User: What surface does this antibody Fv cover on its target, an iron-sulfur cluster assembly protein from unclassified Candidatus Peregrinibacteria?

Target: MSVYREDIIDLYKNPLNQREIQTPDIAHSGANVLCGDRVRIYLKLADNDDGKIVADASFNGEGCAISIAAASLLTEEIKGMKLEDVLGMNTESMLGILGLTLGPARIKCGVLCLETVQEGIRKVK

Starting Fv: VH: EVQLQQSGAELVKPGASVKISCKASGYTFRRHAMNWVKQSRGKSLEWIGYIYPLLSFINYNQRFKGKATLTVDKSSSTAYIQLNSLTSEDSAVYYCARHSRAILGPMAYWGQGTSVTVSS VL: DIVMTQTTSSLSASLGDRVTISCRASQDISNRLNWYQQKPDGTVKLLLYYASRLQSGVPSRFSGSGSGTDYSLTISNLEPEDIATYYCQQNNVFSSTFGGGTKLEIK

Predicted structure:
Amino acid sequence: MSVYREDIIDLYKNPLNQREIQTPDIAHSGANVLCGDRVRIYLKLADNDDGKIVADASFNGEGCAISIAAASLLTEEIKGMKLEDVLGMNTESMLGILGLTLGPARIKCGVLCLETVQEGIRKVK
Amino acid sequence: EVQLQQSGAELVKPGASVKISCKASGYTFRRHAMNWVKQSRGKSLEWIGYIYPLLSFINYNQRFKGKATLTVDKSSSTAYIQLNSLTSEDSAVYYCARHSRAILGPMAYWGQGTSVTVSS
Amino acid sequence: DIVMTQTTSSLSASLGDRVTISCRASQDISNRLNWYQQKPDGTVKLLLYYASRLQSGVPSRFSGSGSGTDYSLTISNLEPEDIATYYCQQNNVFSSTFGGGTKLEIK
Repeated sequence: MSVYREDIIDLYKNPLNQREIQTPDIAHSGANVLCGDRVRIYLKLADNDDGKIVADASFNGEGCAISIAAASLLTEEIKGMKLEDVLGMNTESMLGILGLTLGPARIKCGVLCLETVQEGIRKVK
Repeated sequence: EVQLQQSGAELVKPGASVKISCKASGYTFRRHAMNWVKQSRGKSLEWIGYIYPLLSFINYNQRFKGKATLTVDKSSSTAYIQLNSLTSEDSAVYYCARHSRAILGPMAYWGQGTSVTVSS
Repeated sequence: DIVMTQTTSSLSASLGDRVTISCRASQDISNRLNWYQQKPDGTVKLLLYYASRLQSGVPSRFSGSGSGTDYSLTISNLEPEDIATYYCQQNNVFSSTFGGGTKLEIK
């Protein structure tokens, strides 16, 4: 049933940023072959004094509550963030955003969105 | 311009409760977590926890579970901390502080602090 | 919990001096280290984040360095307004830990 906090379940039911950006600067898809989770990440970029930043971020996807909640929180968190700082995020960053301790089997669900964003950024470079 | 305005100083008796407010302005209140930080006289800063209004997500420092309760009123853009079963150990200045981002990043914006004195 | 240690609790220096304040983490924090200034009136301001990045509006005489477990804050050309206590901090979304502080006094 609900092995997660109520707010994770609420976010799964009503995700942040689950939409397509029509003219994205980056669009990239990722999948977790072990559990079948899928995500597509959209980024719009802008220039400011500090270099390129994420002006808007969104996703579409299917999967477990963790993968959807992670994508919702990540896309909200990275808005305004420099691309190099997004590339510097790691598993600990995502577990912190989720507010959860995950076992080895579940960690992939939690980080799929981050890996997808980072792959998308690297592909454009 | 981000501003965090805290309620005034409190003088309370041992065993009582106190509630401190932090009124936020200059940003979209529900999209950023609000932290609370304690500083006893002559001591370091100590993180109490944060509340993320968008999700009602609350993360407490284990040391403050049961002592502190974090809430928000989204309609007034105000965060609250309630401190229960007060003792002299709870006498301190309490700060609200907001991250530069939604949840991650440094605490870039700070309230002015609220002094709580628990009279013995 | 990650413990942040500032071994120097108090430091005196003259105007115009260069001072360095040290901070050590109990484990590798991958440059997720912030520096804060607390003025005598209690006002707290962010100075540096991600070990070495200068917050907007902070004078360039403040700089940060370090990696892994060892970090430092350097103030060059000390000015009267730099009288304050300086705190390092690591944070992740699970927890946040401050060092004990280093009080800077100007002779």

Model: The site is mostly helical, with adjoining loops. It mixes acidic target residues, such as E76, E77 and D85, with hydrophobic ones, such as L73, M81 and I97. Structures and binding effects alike are computed, not measured. Numbering runs sequentially along each chain, and antibody residues are marked heavy or light.

User: What does heavy H32G with light F94Y do?

Model: Computed binding goes down. The pair removes a side chain from CDR-H1 and adds a hydroxyl in CDR-L3. Neither the starting Fv nor this variant has a reliable placement on the target, and the two effects cannot be separated.

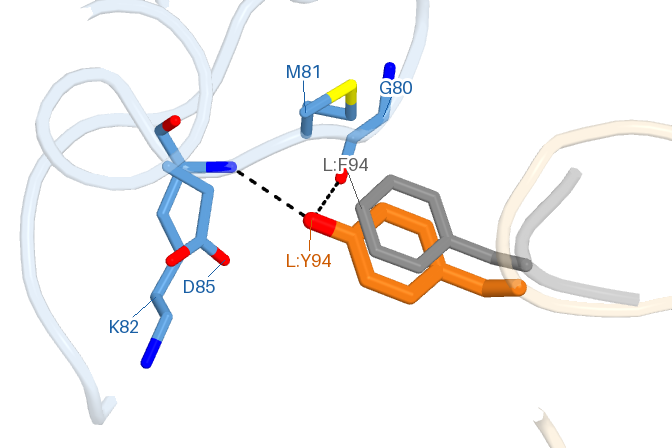
Light F94Y, with the old side chain gray, the new one orange, and target G80, M81, K82 and D85 blue. Only one of the repeated predictions is pictured each time, with dashes for its possible hydrogen bonds; the description keeps to bonds found in a majority of the models.

User: And light R32E, in CDR-L1?

Model: It lowers computed binding. A switch from positive to negative charge might suit an acidic surface poorly, but that is conjecture while the pose is uncertain.

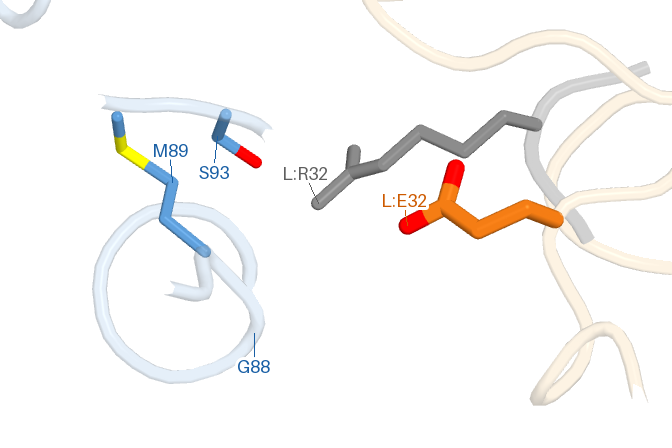
Light R32E with target G88, M89 and S93.

User: What about heavy Y52S?

Model: Computed binding falls when this CDR-H2 aromatic becomes a small polar residue. Neither version docks convincingly, so contacts offer no explanation.

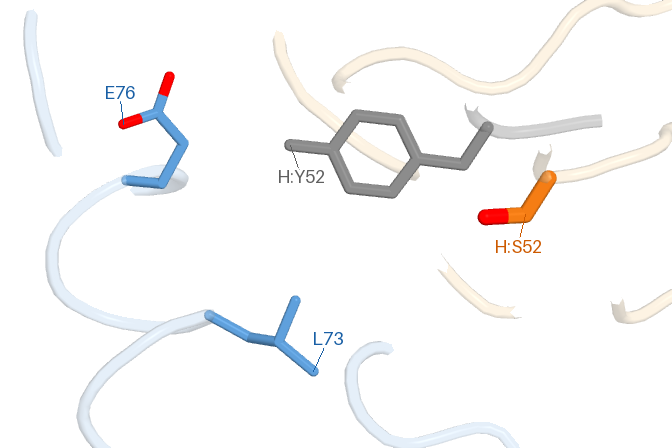
Heavy Y52S with target L73 and E76.

User: How does light R53Y fare?

Model: It takes computed binding down. CDR-L2 trades a positive charge for a neutral ring, and the complex remains poorly defined.

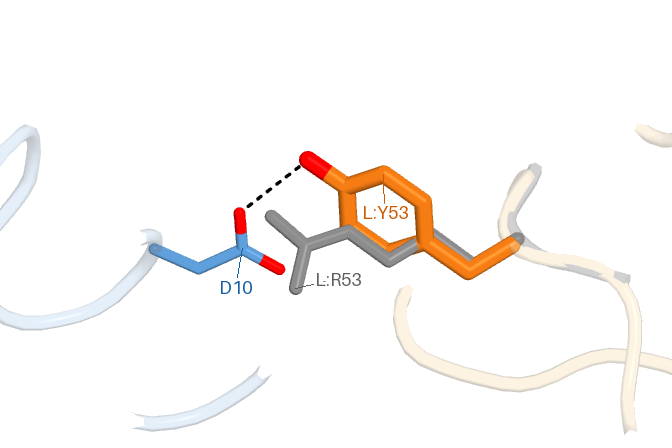
Light R53Y with target D10.

User: What happens with heavy L55Y/R101V?

Model: Computed binding drops. CDR-H2 gains an aromatic ring while CDR-H3 swaps a long, charged side chain for a short hydrophobic one. No dependable contacts emerge, and either change could be responsible.

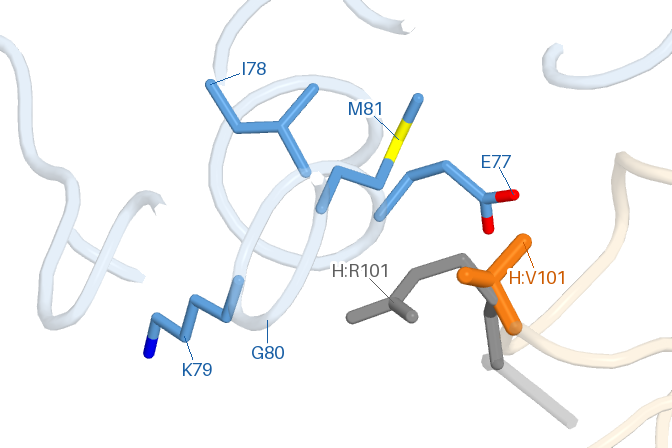
Heavy R101V with target E77, I78, K79, G80 and M81.

User: And light R53I?

Model: Computed binding goes down, with the pose still unresolved. Both an aromatic and an aliphatic replacement trail arginine, which suggests that its charge is useful here.

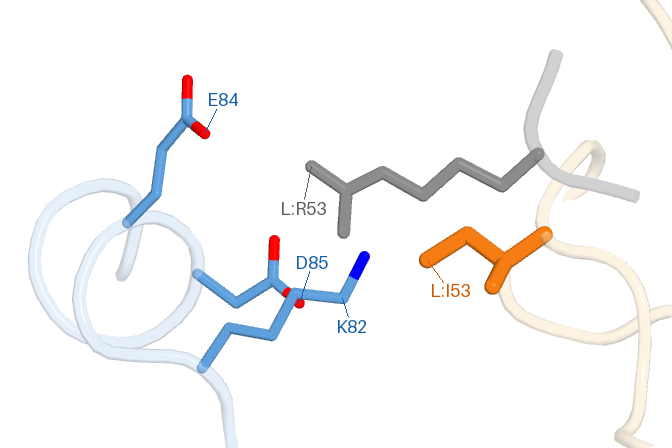
Light R53I with target K82, E84 and D85.

User: What does heavy L55S do?

Model: It reduces computed binding. Serine offers less hydrophobic surface in CDR-H2, though without a trustworthy pose no particular contact can be blamed.

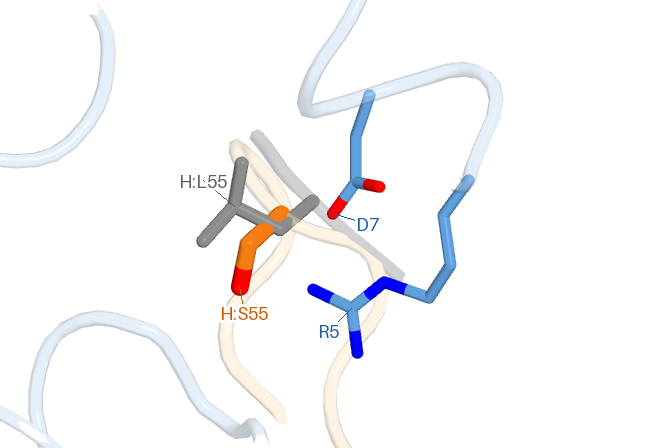
Heavy L55S with target R5 and D7.

User: How about heavy F57D, in the same loop?

Model: Computed binding declines. A short acid replaces a hydrophobic ring, and the placement is too uncertain to say whether charge or size matters more.

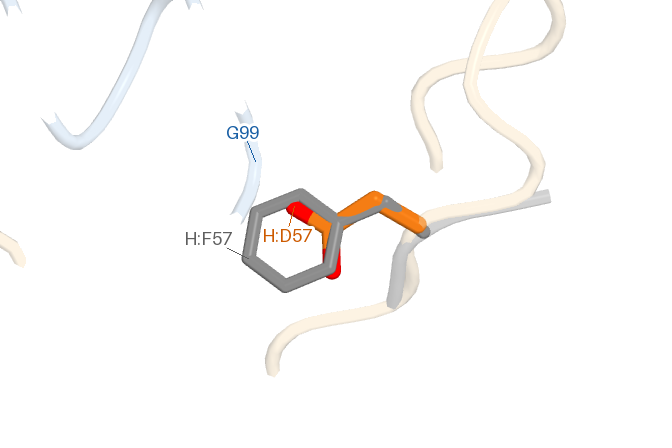
Heavy F57D with target G99.

User: And heavy A102D, in CDR-H3?

Model: Down goes computed binding, again without a settled pose. Added negative charge may be unwelcome near the target's acids. The starting Fv is still the parent sequence.

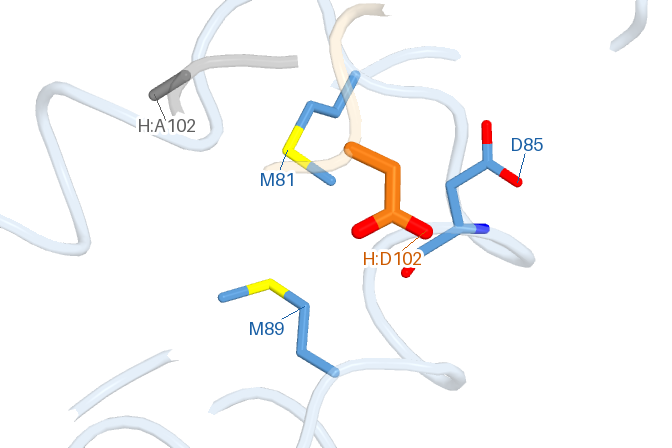
Heavy A102D with target M81, D85 and M89.

User: What happens with heavy F57Q/A102P?

Model: Computed binding goes up, and the Fv now adopts a credible pose. Heavy P102 rests against target E77, while heavy Q57 only grazes target R5, D7, I97, L98 and G99. Proline restricts the backbone and may hold CDR-H3 in a useful shape, but the changes arrive together, so neither earns the credit alone. Both enter the parent sequence.

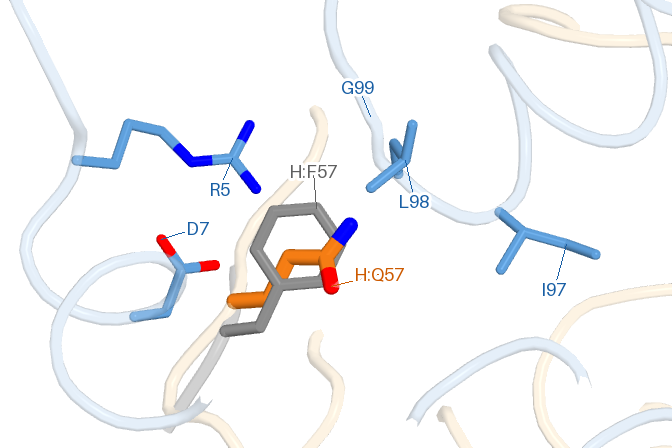
Heavy F57Q with target R5, D7, I97, L98 and G99.

User: What about heavy I103N, next along CDR-H3?

Model: It lowers computed binding. In the parent sequence, heavy I103 makes a backbone hydrogen bond to target E77 and lies against target I97. With asparagine, the pose becomes unreliable. A polar amide is probably a poor substitute in that hydrophobic contact.

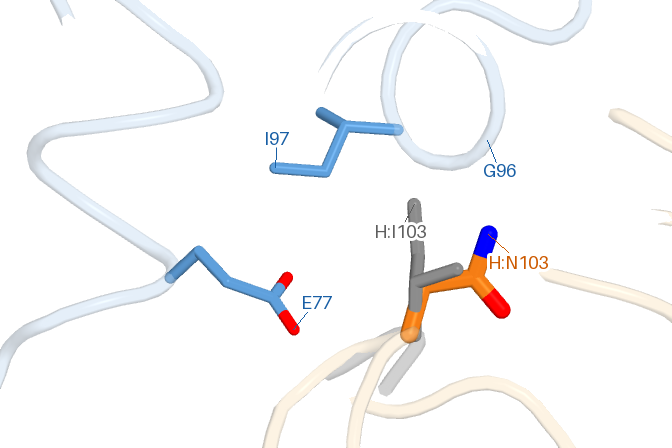
Heavy I103N with target E77, G96 and I97.

User: How does heavy Y52R fare?

Model: Computed binding rises sharply. The tyrosine merely brushes target L73 and E76, whereas arginine hydrogen-bonds to the backbone of target G96 and I97. Its long reach and multiple donors plausibly suit backbone carbonyls.

The pose also shifts, so the gain may not be wholly local. Light F94 now meets target E92, which light V93 leaves, and heavy L54 and L55 lose their packing with target L16 and L11, respectively. The parent sequence takes on this change.

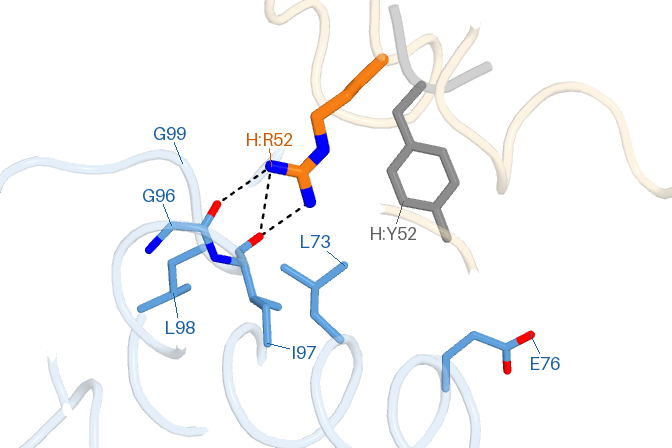
Heavy Y52R with target L73, E76, G96, I97, L98 and G99.

User: And heavy R52G?

Model: Computed binding goes down. Glycine loses the arginine's hydrogen bonds and keeps no stable contact of its own. Heavy Y50 and Q57 pick up hydrogen bonds to the backbone of target G96 and I97, respectively, and heavy L55 settles against target I8, but these apparently do not compensate. Arginine stays.

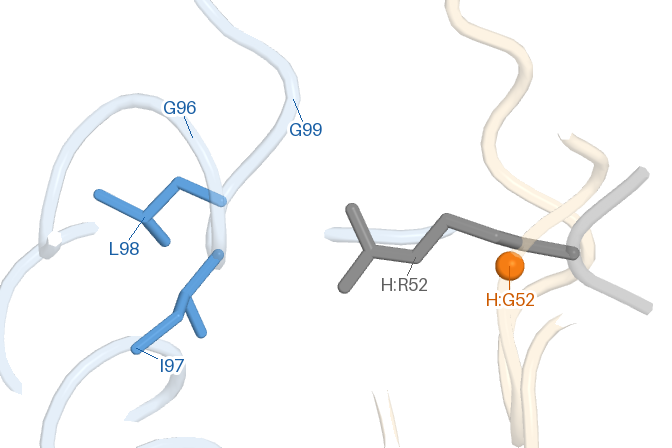
Heavy R52G with target G96, I97, L98 and G99.

User: What does heavy Q57S do?

Model: It brings computed binding down. Glutamine skims target G99 in the parent sequence, and serine skims target R5 and D7. Such faint contacts do not explain the difference.

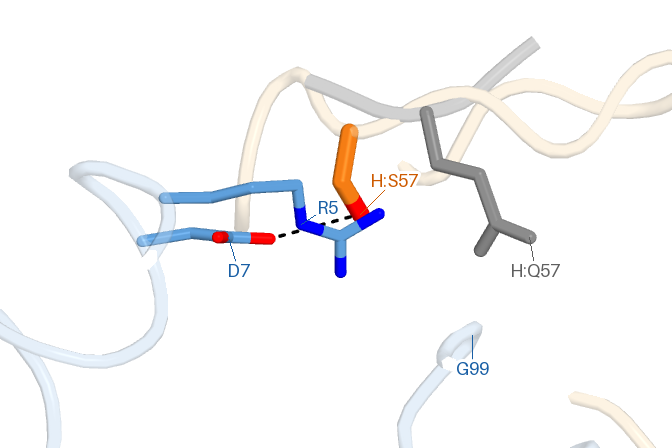
Heavy Q57S with target R5, D7 and G99.

User: How about heavy P102F?

Model: Computed binding falls steeply. Proline nestles against target E76 and E77, and with phenylalanine no reliable pose remains. The large ring may not fit, or the loop may need proline's constraint.

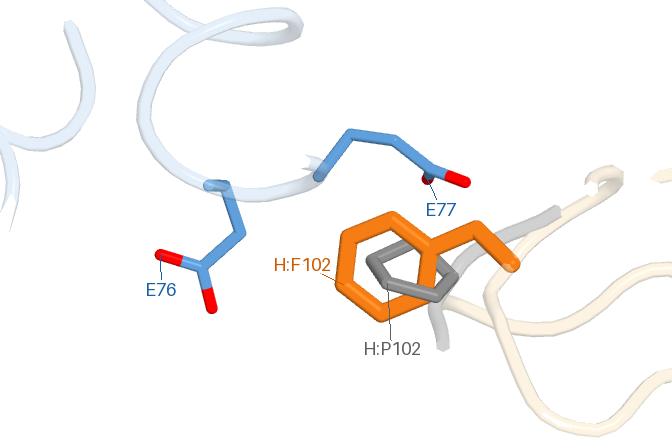
Heavy P102F with target E76 and E77.

User: And heavy P102R?

Model: This too sends computed binding far down. The proline's packing gives way to an uncertain pose, even though arginine could in principle pair with those glutamates. Shape seems to matter more here than complementary charge.

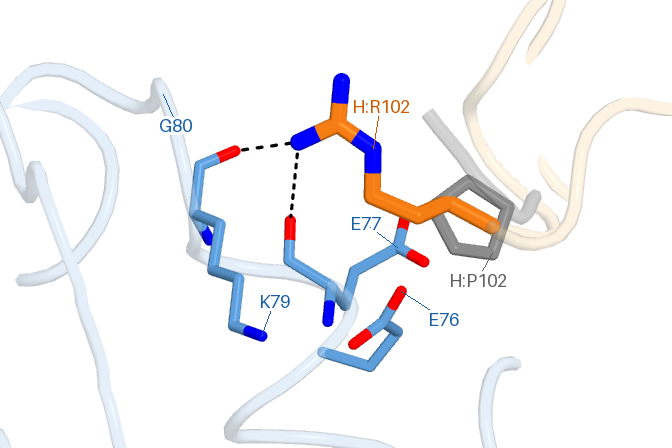
Heavy P102R with target E76, E77, K79 and G80.

User: What happens with heavy I103L?

Model: Computed binding goes up. Leucine keeps both the backbone hydrogen bond to target E77 and the packing against target I97. Elsewhere, light V93 gains contact with target S93, while heavy L104 loses contact with target I97. The different branching may let the interface settle better, although the contacts give no clear cause. The change joins the parent sequence.

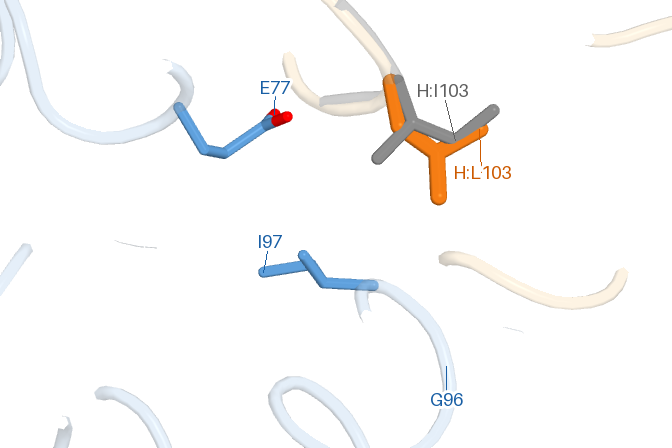
Heavy I103L with target E77, G96 and I97.

User: Which design comes out best overall?

Model: It is heavy Y52R/F57Q/A102P/I103L with the original light chain. Its computed binding is far above that of the starting Fv, and its interface is predicted with confidence.

Final Fv: VH: EVQLQQSGAELVKPGASVKISCKASGYTFRRHAMNWVKQSRGKSLEWIGYIRPLLSQINYNQRFKGKATLTVDKSSSTAYIQLNSLTSEDSAVYYCARHSRPLLGPMAYWGQGTSVTVSS VL: DIVMTQTTSSLSASLGDRVTISCRASQDISNRLNWYQQKPDGTVKLLLYYASRLQSGVPSRFSGSGSGTDYSLTISNLEPEDIATYYCQQNNVFSSTFGGGTKLEIK

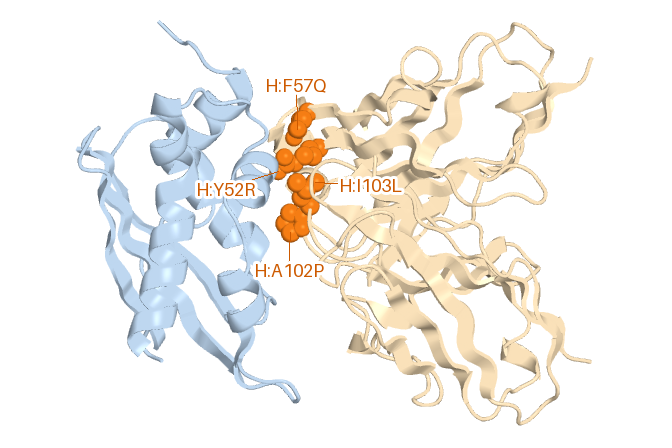
The whole final complex, with the target pale blue, the binder pale orange and the side chains that differ from the start as orange spheres.

User: What does this target want from a binder?

Model: The predictions favor a CDR-H3 fitted around target E77. Heavy R101 lies against target E77 and M81, heavy P102 against target E76 and E77, and heavy L103 and L104 both make backbone hydrogen bonds to target E77. Proline is preferred at heavy 102, and a hydrophobic side chain, leucine over isoleucine, at heavy 103 beside target I97.

In CDR-H2, they favor arginine at heavy 52, reaching the backbone of target G96 and I97, and glutamine over serine at heavy 57. Heavy L55 covers target L73, and heavy S56 makes a backbone hydrogen bond to target D7.

Retained arginines meet the target's acids in the modelled complex. Heavy R31 forms a salt bridge with target E76 and leans on target L16, while light R53 pairs with target E84 and D85 despite the like charge of target K82 nearby. Light V93 adds packing against target S93 and G96, and light F94 against target E92.

The predictions disfavor small residues at heavy 52, bulky ones at heavy 102 and asparagine at heavy 103. With less structural support, they also argue against serine at heavy 55, neutral replacements at light 53, and acids at light 32, heavy 57 or heavy 102.